# A minibinder for a Christiangramia phosphopantetheine transferase-like protein

How can two helices cover a surface where hydrophobic side chains lie among charges and exposed backbone? Burying the former pays, but burying a polar group without a partner has a cost. That is the problem posed by a patch of mostly strands and loops on the phosphopantetheine--protein transferase-like protein from Christiangramia.

Target sequence: MIIGNDIIDLEIALDKPRRHNDRFLSKVFSDNEIRQIHSHSHPELAIWKMWSMKEAAYKAHQRLFQLPVRLDPVTYECDLDNLSVYKNQNIYIIKSVQDENQIYSWLEFKNIEHIKLPYSTNYKSEFLKEFSIRTGHDLQNIQFRKNNLGIPELFLKNTGTSLPISITHHGRFAAICFPLINC

Starting 68-residue binder: SKEAFEELEKAIEELKKSPDFEKGYYKVYDLFAKLHSKLSKEELREGAKLFRSAIEEALAREEAEEKQ

This is the structural model for those sequences.
């Protein structure tokens, strides 16, 4: 399943400018991406939008191919204007929304539901309550699990199935996205 | 190559009209990977634009059908 998301709290992200930190930029971004950042009318927002695109694409790539955790952001090549990411020969089409407080990026696909929440120590239990309401599964039949690669899933006891999910949190915000399956 | 890009374009047009979004989506996704070495940087960039547009058209069509 192609699924991935990333949320960025702009209050935290914009606290320390990164556009002139050449060491940071060269570790995270390709030369082509750095040119896109520097040509953008708001370079700091471009940095964090690309970061969120890379994170969303990484999660989708990891889940689709069942890969172990890997921290290699430079290998996810963004095109900011097209909202697309290439990992090698695989393309990822991103949707991204932004306001003063956050950037939220995810893989554009059919029937992906998103639950956004304040980040707190209880955000996962609050998610399960909302998931239960939206899907009709009783709370006691919904369980967070990780597969053998540490990738989060929801196990649905009444159907005996596991749903792939993507979890993200940063600063004040959390989000979980999941496929809505009607069968 | 021009032949590779035309193959990709054809699959993208099929996605716009596909009654099965998932099948159409993964056909295009797989063709990007299969044809990647045969496509220029400009063809890959244009293909990505067309793919996004086709996804959005397909999702919009299904939403309109659900409201009927």
């Amino acid at each position: 399943m192609i699924i991935g998301n990333d949320i960025i709290d702009l209050e935290i992200a914009l606290d320390k400018p990164r556009r002139h930190n050449d060491r940071f930029l060269s570790k995270v971004f390709s030369d082509n991406e750095i040119r896109q950042i520097h040509s953008h009318s708001h370079p700091e927002l471009a940095i964090w939008k690309m970061w969120s695109m890379k994170e969303a694409a990484y999660k989708a790539h990891q889940r689709l191919f069942q890969l172990p955790v890997r921290l290699d952001p430079v290998t996810y090549e963004c095109d900011l204007d097209n909202l697309s990411v290439y990992k090698n020969q695989n393309i990822y089409i991103i949707k991204s929304v932004q306001d003063e407080n956050q950037i939220y990026s995810w893989l554009e696909f059919k029937n992906i539901e998103h639950i956004k929440l304040p980040y707190s120590t209880n955000y996962k239990s609050e998610f399960l309550k909302e998931f239960s309401i939206r899907t009709g599964h009783d709370l006691q039949n919904i369980q967070f699990r990780k597969n053998n690669l540490g990738i989060p899933e929801l196990f649905l006891k009444n159907t005996g199935t596991s749903l792939p999910i993507s979890i993200t949190h940063h600063g004040r915000f959390a989000a979980i996205c999941f496929p809505l399956i009607n069968c | 190559s021009k032949e590779a890009f035309e193959e990709l374009e054809k699959a993208i047009e099929e996605l716009k009209k596909s009654p099965d979004f998932e099948k159409g989506y993964y056909k295009v996704y797989d063709l990007f990977a299969k044809l990647h070495s045969k496509l220029s940087k400009e063809e890959l960039r244009e293909g990505a634009k067309l793919f996004r547009s086709a996804i959005e058209e397909a999702l919009a069509r299904e939403e309109a059908e659900e409201k009927q």

The structures and outcomes here are all model predictions, untested by experiment. Each round mutates the current lead, which at first is the starting binder.

## Beside the target's Ile2, Glu108 and Phe109

Binder Tyr25, on helix 2, rests against target Ile2 and Phe109. Is predicted binding better after Tyr25→Phe, or not? It is far worse. Phenylalanine keeps both contacts, while binder Tyr29 leaves target Ile91 and gains a hydrogen bond to Asn90. The missing hydroxyl may matter, but the contacts do not explain so large a loss.

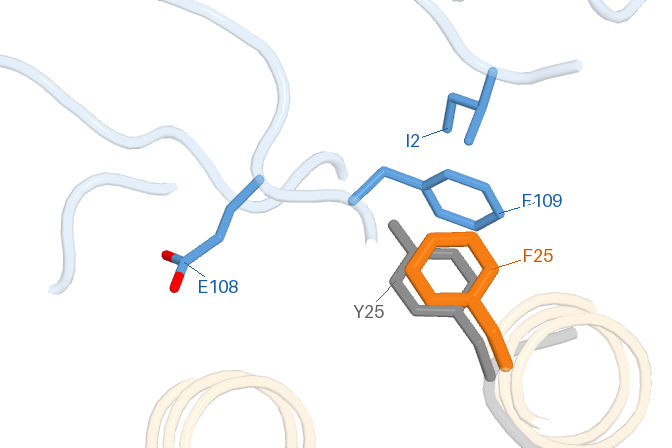
Tyr25→Phe, with the old side chain gray, the new one orange, and target Ile2, Glu108 and Phe109 blue. Throughout, dashed lines are the polar contacts of just the one model drawn; the text goes by what most predictions agree on, which may be fewer bonds.

Does Tyr25→Arg, at that same spot, strengthen modelled binding? No, it becomes much weaker, and the binder has no reliable placement. A flexible, charged chain is probably a poor substitute for a ring against two hydrophobic partners.

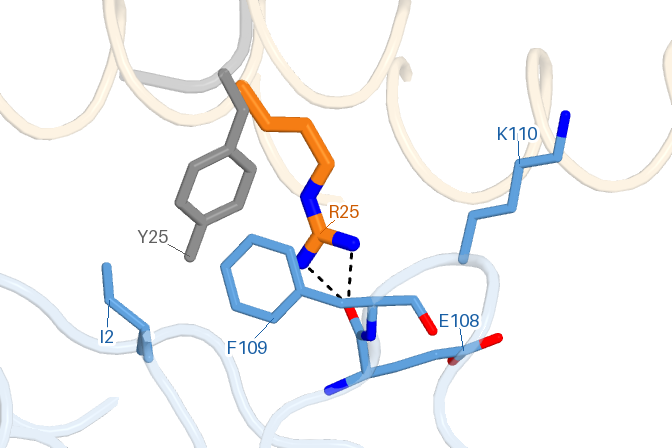
Tyr25→Arg beside target Ile2, Glu108, Phe109 and Lys110.

Binder Glu56, on helix 3, lies against target Glu108, a like charge. Does Glu56→Lys retain, exceed or fall short of the current lead's predicted binding? It retains it and is not kept. Lysine only grazes Glu108, and binder Leu59 now contacts that residue. Binder Arg52 loses its salt bridge to Glu108 and its hydrogen bonds to the target backbone at Leu83 and Ile94, which may cancel any relief from repulsion.

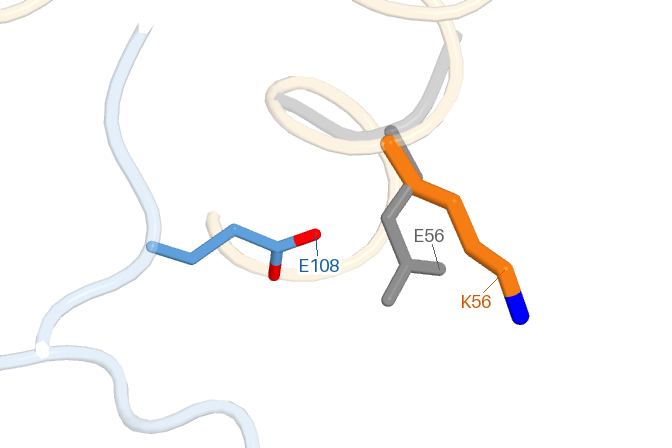
Glu56→Lys beside target Glu108.

## Across the target's strands and neighboring loops

Binder Glu22 touches target Phe109, and binder Phe32 touches target Ile91. Would Glu22→Trp/Phe32→Ile help or hurt? It is predicted to hurt greatly, leaving the binder's position uncertain. Either the added bulk or the lost ring could be responsible.

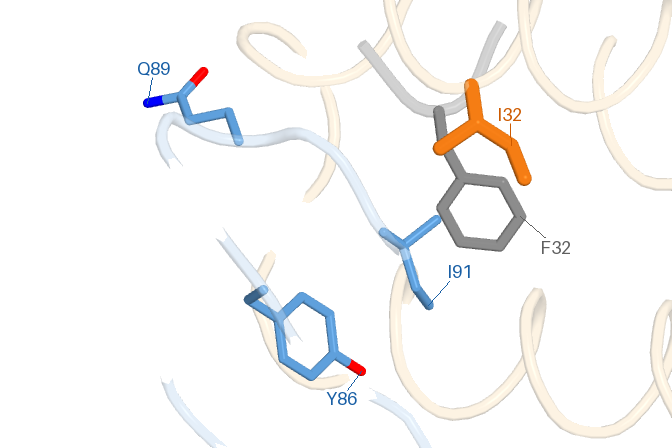
Phe32→Ile near target Tyr86, Gln89 and Ile91.

Next to Phe32 and its contact with target Ile91, binder Ala33 meets target Gln89. Is computed binding better after Phe32→Val/Ala33→Tyr? No, it is far worse, and no dependable complex emerges. Valine may cover too little or tyrosine may crowd the surface; their effects cannot be separated.

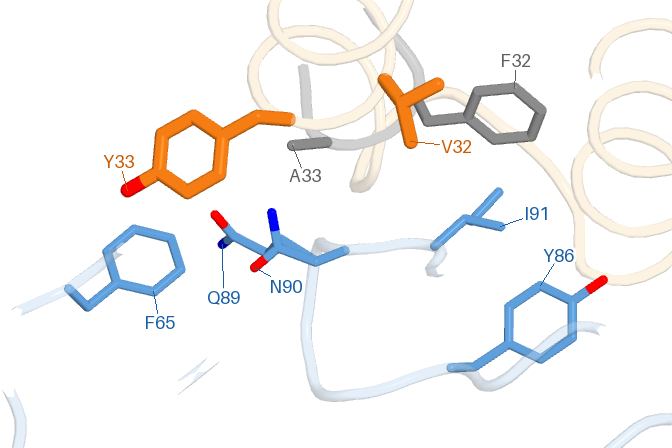
Phe32→Val/Ala33→Tyr near target Phe65, Tyr86, Gln89, Asn90 and Ile91.

Binder Ile55 contacts target Ile93 and Glu108, while binder Leu59 lies along target Lys110. Does Ile55→Lys/Leu59→Asn strengthen predicted binding? No, it weakens it sharply. The model finds no convincing fit, plausibly because both mutations make a hydrophobic stretch of helix 3 polar.

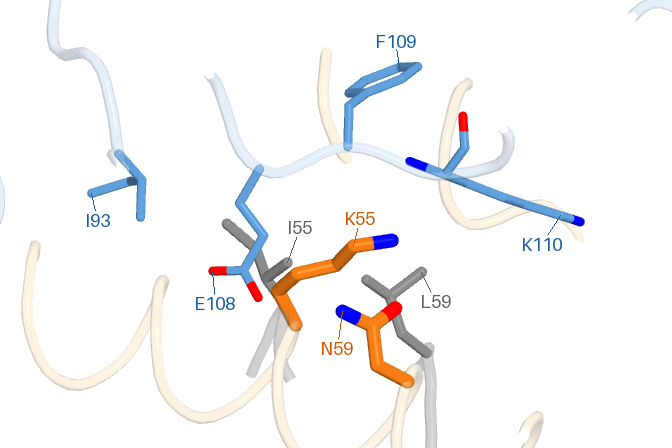
Ile55→Lys/Leu59→Asn overlaid on the earlier design's pose, with target Ile93, Glu108, Phe109 and Lys110.

Binder Phe51 spans target Ile91 and Ile93. Does Phe51→Met match, exceed or fall short of the current lead's computed binding? It falls far short. Methionine holds only Ile93, and binder Tyr29 and His36 lose target Ile91 and Tyr86, respectively. A broad ring seems needed to cover both isoleucines and steady the nearby packing.

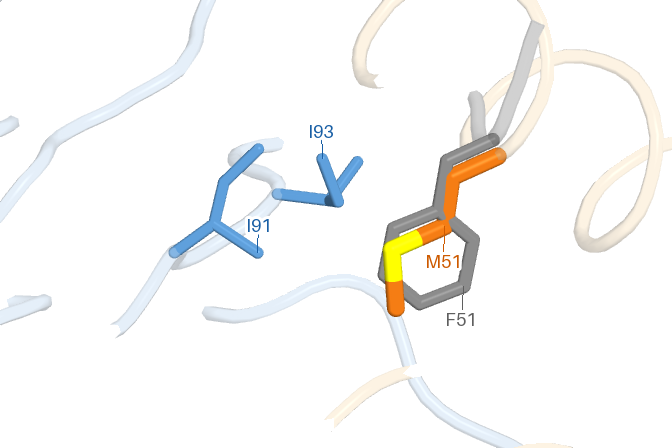
Phe51→Met beside target Ile91 and Ile93.

Binder Ala48 lightly brushes target Asn82, Ser84, Ile91 and Ile93. Would Ala48→Met help or hurt? In the model it hurts badly, and the binder cannot be placed with confidence. Alanine probably occupies a gap too tight for methionine.

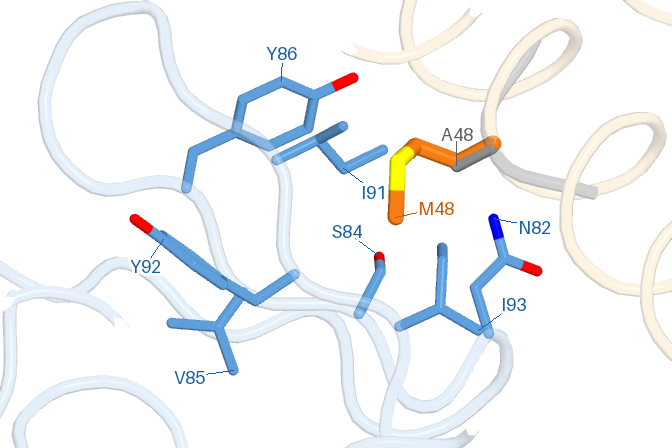
Ala48→Met overlaid on the earlier design's pose, with target residues including Asn82, Ser84, Ile91 and Ile93.

Binder His36 touches target Tyr86 and Gln89. Binder Arg52 hydrogen-bonds to the target backbone at Asn82, Leu83 and Ile94, lies against Leu83 and Ile93, and pairs with Glu108. Is predicted binding better after His36→Tyr/Arg52→Gln, or not? It is much worse, with no trustworthy bound structure. Shorter, neutral glutamine is unlikely to reproduce arginine's network, though the tyrosine may share the blame.

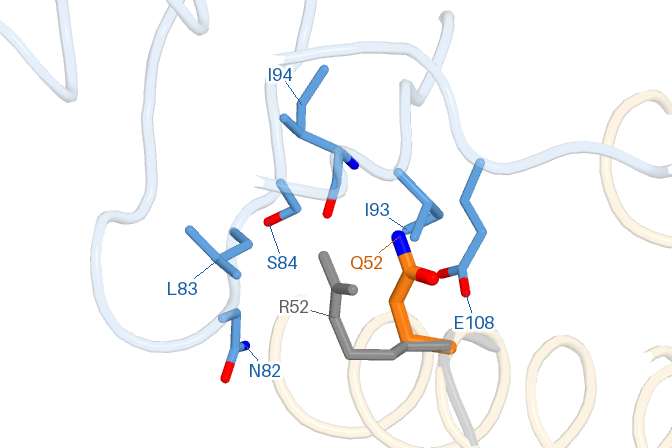
Arg52→Gln overlaid on the earlier design's pose, with target Asn82, Leu83, Ile93, Ile94 and Glu108.

## The binder's aromatic face

Binder Tyr25 still sits against target Ile2 and Phe109. Does Tyr25→His strengthen modelled binding? No, it gets far weaker. Histidine keeps only Phe109. Binder Tyr29 and Phe51 lose target Ile91, and binder His36 loses target Tyr86, despite new contacts with target Asn90 and Glu108. Taken with phenylalanine and arginine, this suggests that the position needs both tyrosine's ring and its hydroxyl.

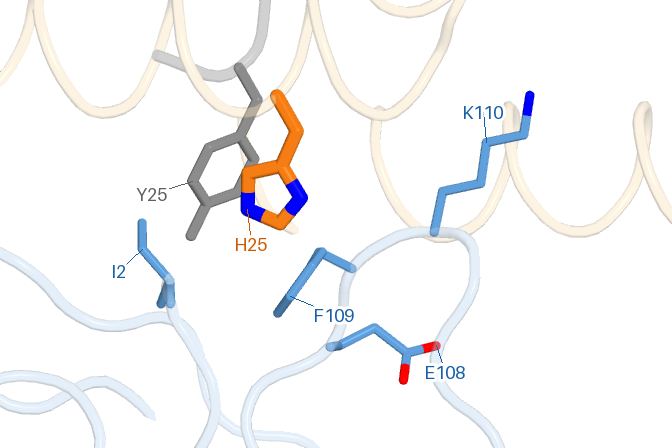
Tyr25→His beside target Ile2, Glu108, Phe109 and Lys110.

Phe51→His changes the ring over target Ile91 and Ile93. Does it retain, exceed or fall short of the current lead's predicted binding? It falls short. Like methionine, histidine keeps only Ile93, and binder Tyr29 and His36 lose the same contacts as before. The penalty is milder, perhaps because a flat ring partly imitates phenylalanine even when smaller and more polar.

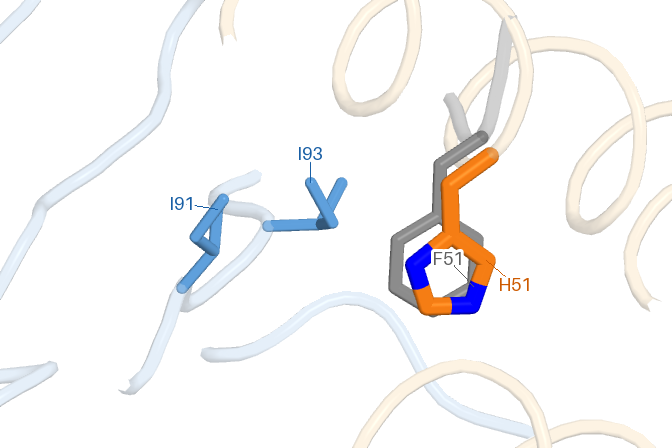
Phe51→His beside target Ile91 and Ile93.

Binder Tyr29 nestles among target Ile2, Leu64, Asn90, Ile91 and Tyr92, hydrogen-bonding to the last. Would Tyr29→Phe help or hurt? It is predicted to help, and this variant becomes the current lead. Phenylalanine gives up the hydrogen bond and the Ile2 contact but keeps the rest, while binder Tyr26 gains a hydrogen bond to the backbone of target Met1. Burying the hydroxyl may have cost more than its bond repaid.

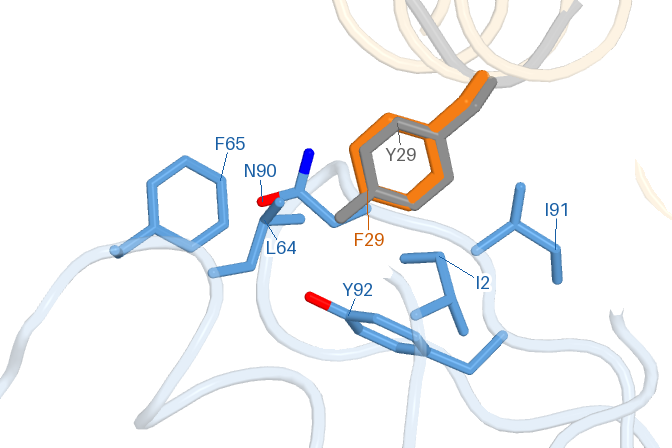
Tyr29→Phe among target Ile2, Leu64, Phe65, Asn90, Ile91 and Tyr92.

In this lead, binder Phe32 touches target Tyr86 and Ile91, and binder Lys49 touches target Asn82. Is computed binding better after Phe32→Tyr/Lys49→Arg, or not? Better, yes, and both mutations carry forward. Tyr32 keeps Ile91, and Arg49 keeps Asn82. Binder Phe29 now reaches target Ile2 and binder Ala48 settles against Ile91, while packing against Tyr86 fades at binder positions 32, 36 and 44. A snugger seat on the isoleucines may explain the gain, which cannot be assigned to either mutation alone.

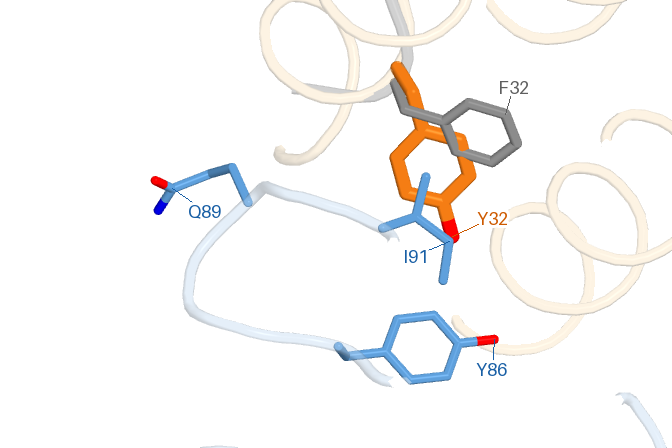
Phe32→Tyr near target Tyr86, Gln89 and Ile91.

Binder Phe21 lies against target Phe109 and Lys110. Does Phe21→Trp strengthen predicted binding? No, it weakens it. Tryptophan keeps both partners and binder Tyr32 picks up target Tyr86, but binder Tyr26 loses its bond to target Met1. The larger ring may nudge helix 2 out of position.

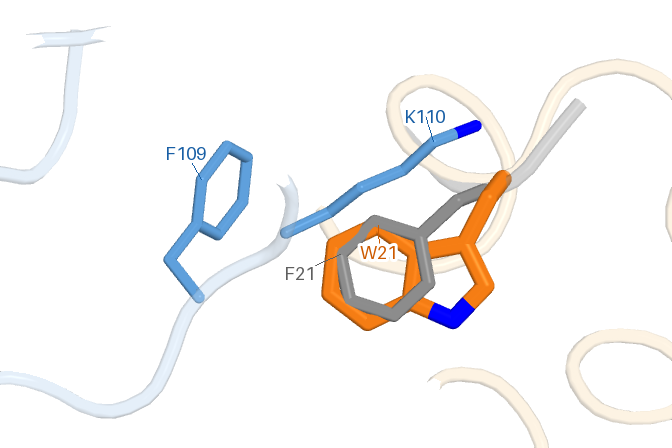
Phe21→Trp beside target Phe109 and Lys110.

## Along helix 3, from the target's Lys110 to Tyr86

Binder Lys17, on helix 1, makes no lasting target contact, while binder Leu59 touches target Lys110. Does Lys17→Val/Leu59→Ile retain, exceed or fall short of the current lead's modelled binding? It retains it, and the lead stands. Valine also stays off the target, and isoleucine appears to offer Lys110 an equivalent hydrophobic surface.

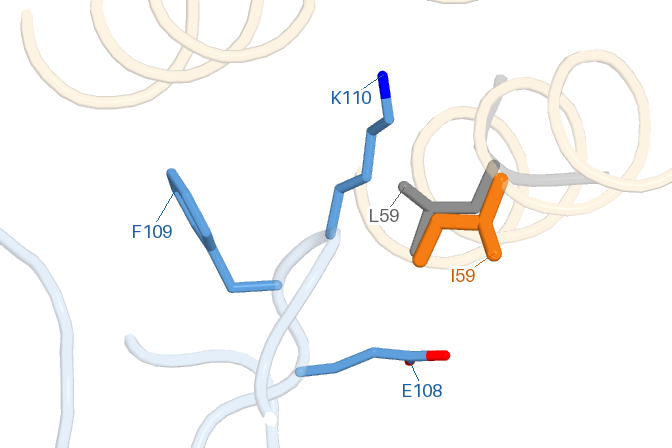
Leu59→Ile near target Glu108, Phe109 and Lys110.

Binder Leu44 now only skims target Tyr86, and binder Leu59 still meets target Lys110. Would Leu44→Arg/Leu59→Ile help or hurt? Neither, really, by prediction, so the pair is not adopted. Isoleucine again keeps Lys110, and arginine scarcely reaches Tyr86, probably leaving its charge in water.

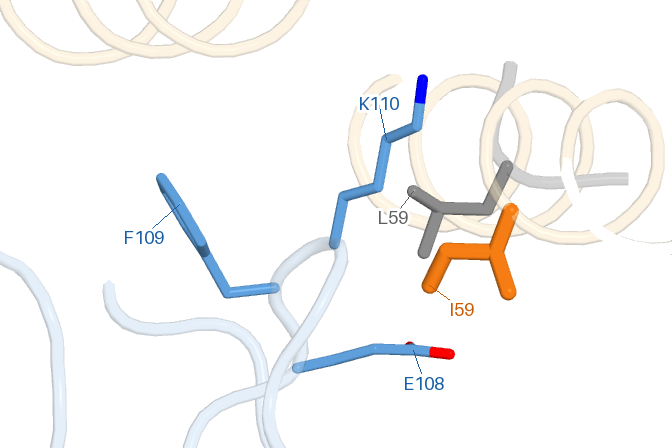
Leu59→Ile, from the Leu44→Arg/Leu59→Ile variant, near target Glu108, Phe109 and Lys110.

Binder Ala33 rests on target Gln89, and binder Ala48 on target Ile91. Is predicted binding better after Ala33→Pro/Ala48→Glu, or not? It is far worse. Both contacts survive, and glutamate adds hydrogen bonds to target Asn82, Ser84 and Tyr86, with more packing around Tyr86 and Ile91. However, it approaches the like charge of target Asp79, and target Ile2 loses its hydrogen bond with binder Tyr26 and its contact with binder Phe29. Repulsion, charge burial or proline's strain on helix 2 could each outweigh the added bonds.

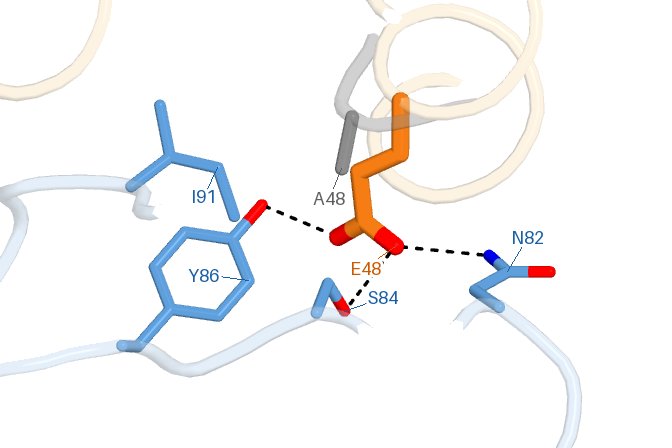
Ala48→Glu among target Asn82, Ser84, Tyr86 and Ile91.

## The whole interface

The best design overall carries Tyr29→Phe/Phe32→Tyr/Lys49→Arg. It is predicted to bind better than the starting binder, through a confidently modelled interface.

Final sequence: SKEAFEELEKAIEELKKSPDFEKGYYKVFDLYAKLHSKLSKEELREGARLFRSAIEEALAREEAEEKQ

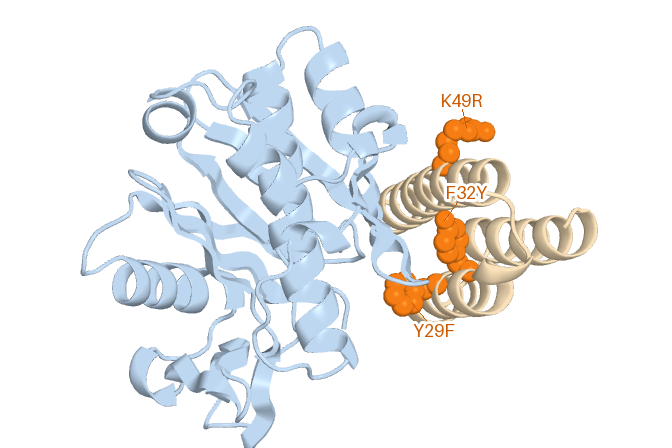
The final complex, with the target pale blue, the binder pale orange and the mutated side chains as orange spheres.

What does this target want from a binder? The predictions favor an aromatic face on helix 2. Binder Phe21, Tyr25 and Tyr26 surround target Phe109, with both tyrosines reaching Ile2 and Tyr26 bonding to the target's N-terminal backbone. Phenylalanine is preferred at binder position 29, against target Leu64 and Tyr92, and binder Tyr32 and Arg49 are favored as a pair.

On helix 3, they favor small Ala48 and hydrophobic Phe51 and Ile55 over target Ile91 and Ile93. Around these, binder Arg52 engages the target's backbone and Glu108, binder Arg45 pairs with target Asp79 and Asp81, and binder Glu62 pairs with target Lys110, although no round isolates these charged residues. Binder positions 17, 44, 56 and 59 tolerate the substitutions tried.

The predictions argue against replacing binder Tyr25 or Phe51 and against enlarging Phe21 or Ala48. With less certainty, since the mutations come in pairs, they also disfavor losing the ring at position 32, putting tyrosine or proline at 33, removing Arg52, or making 55 and 59 polar.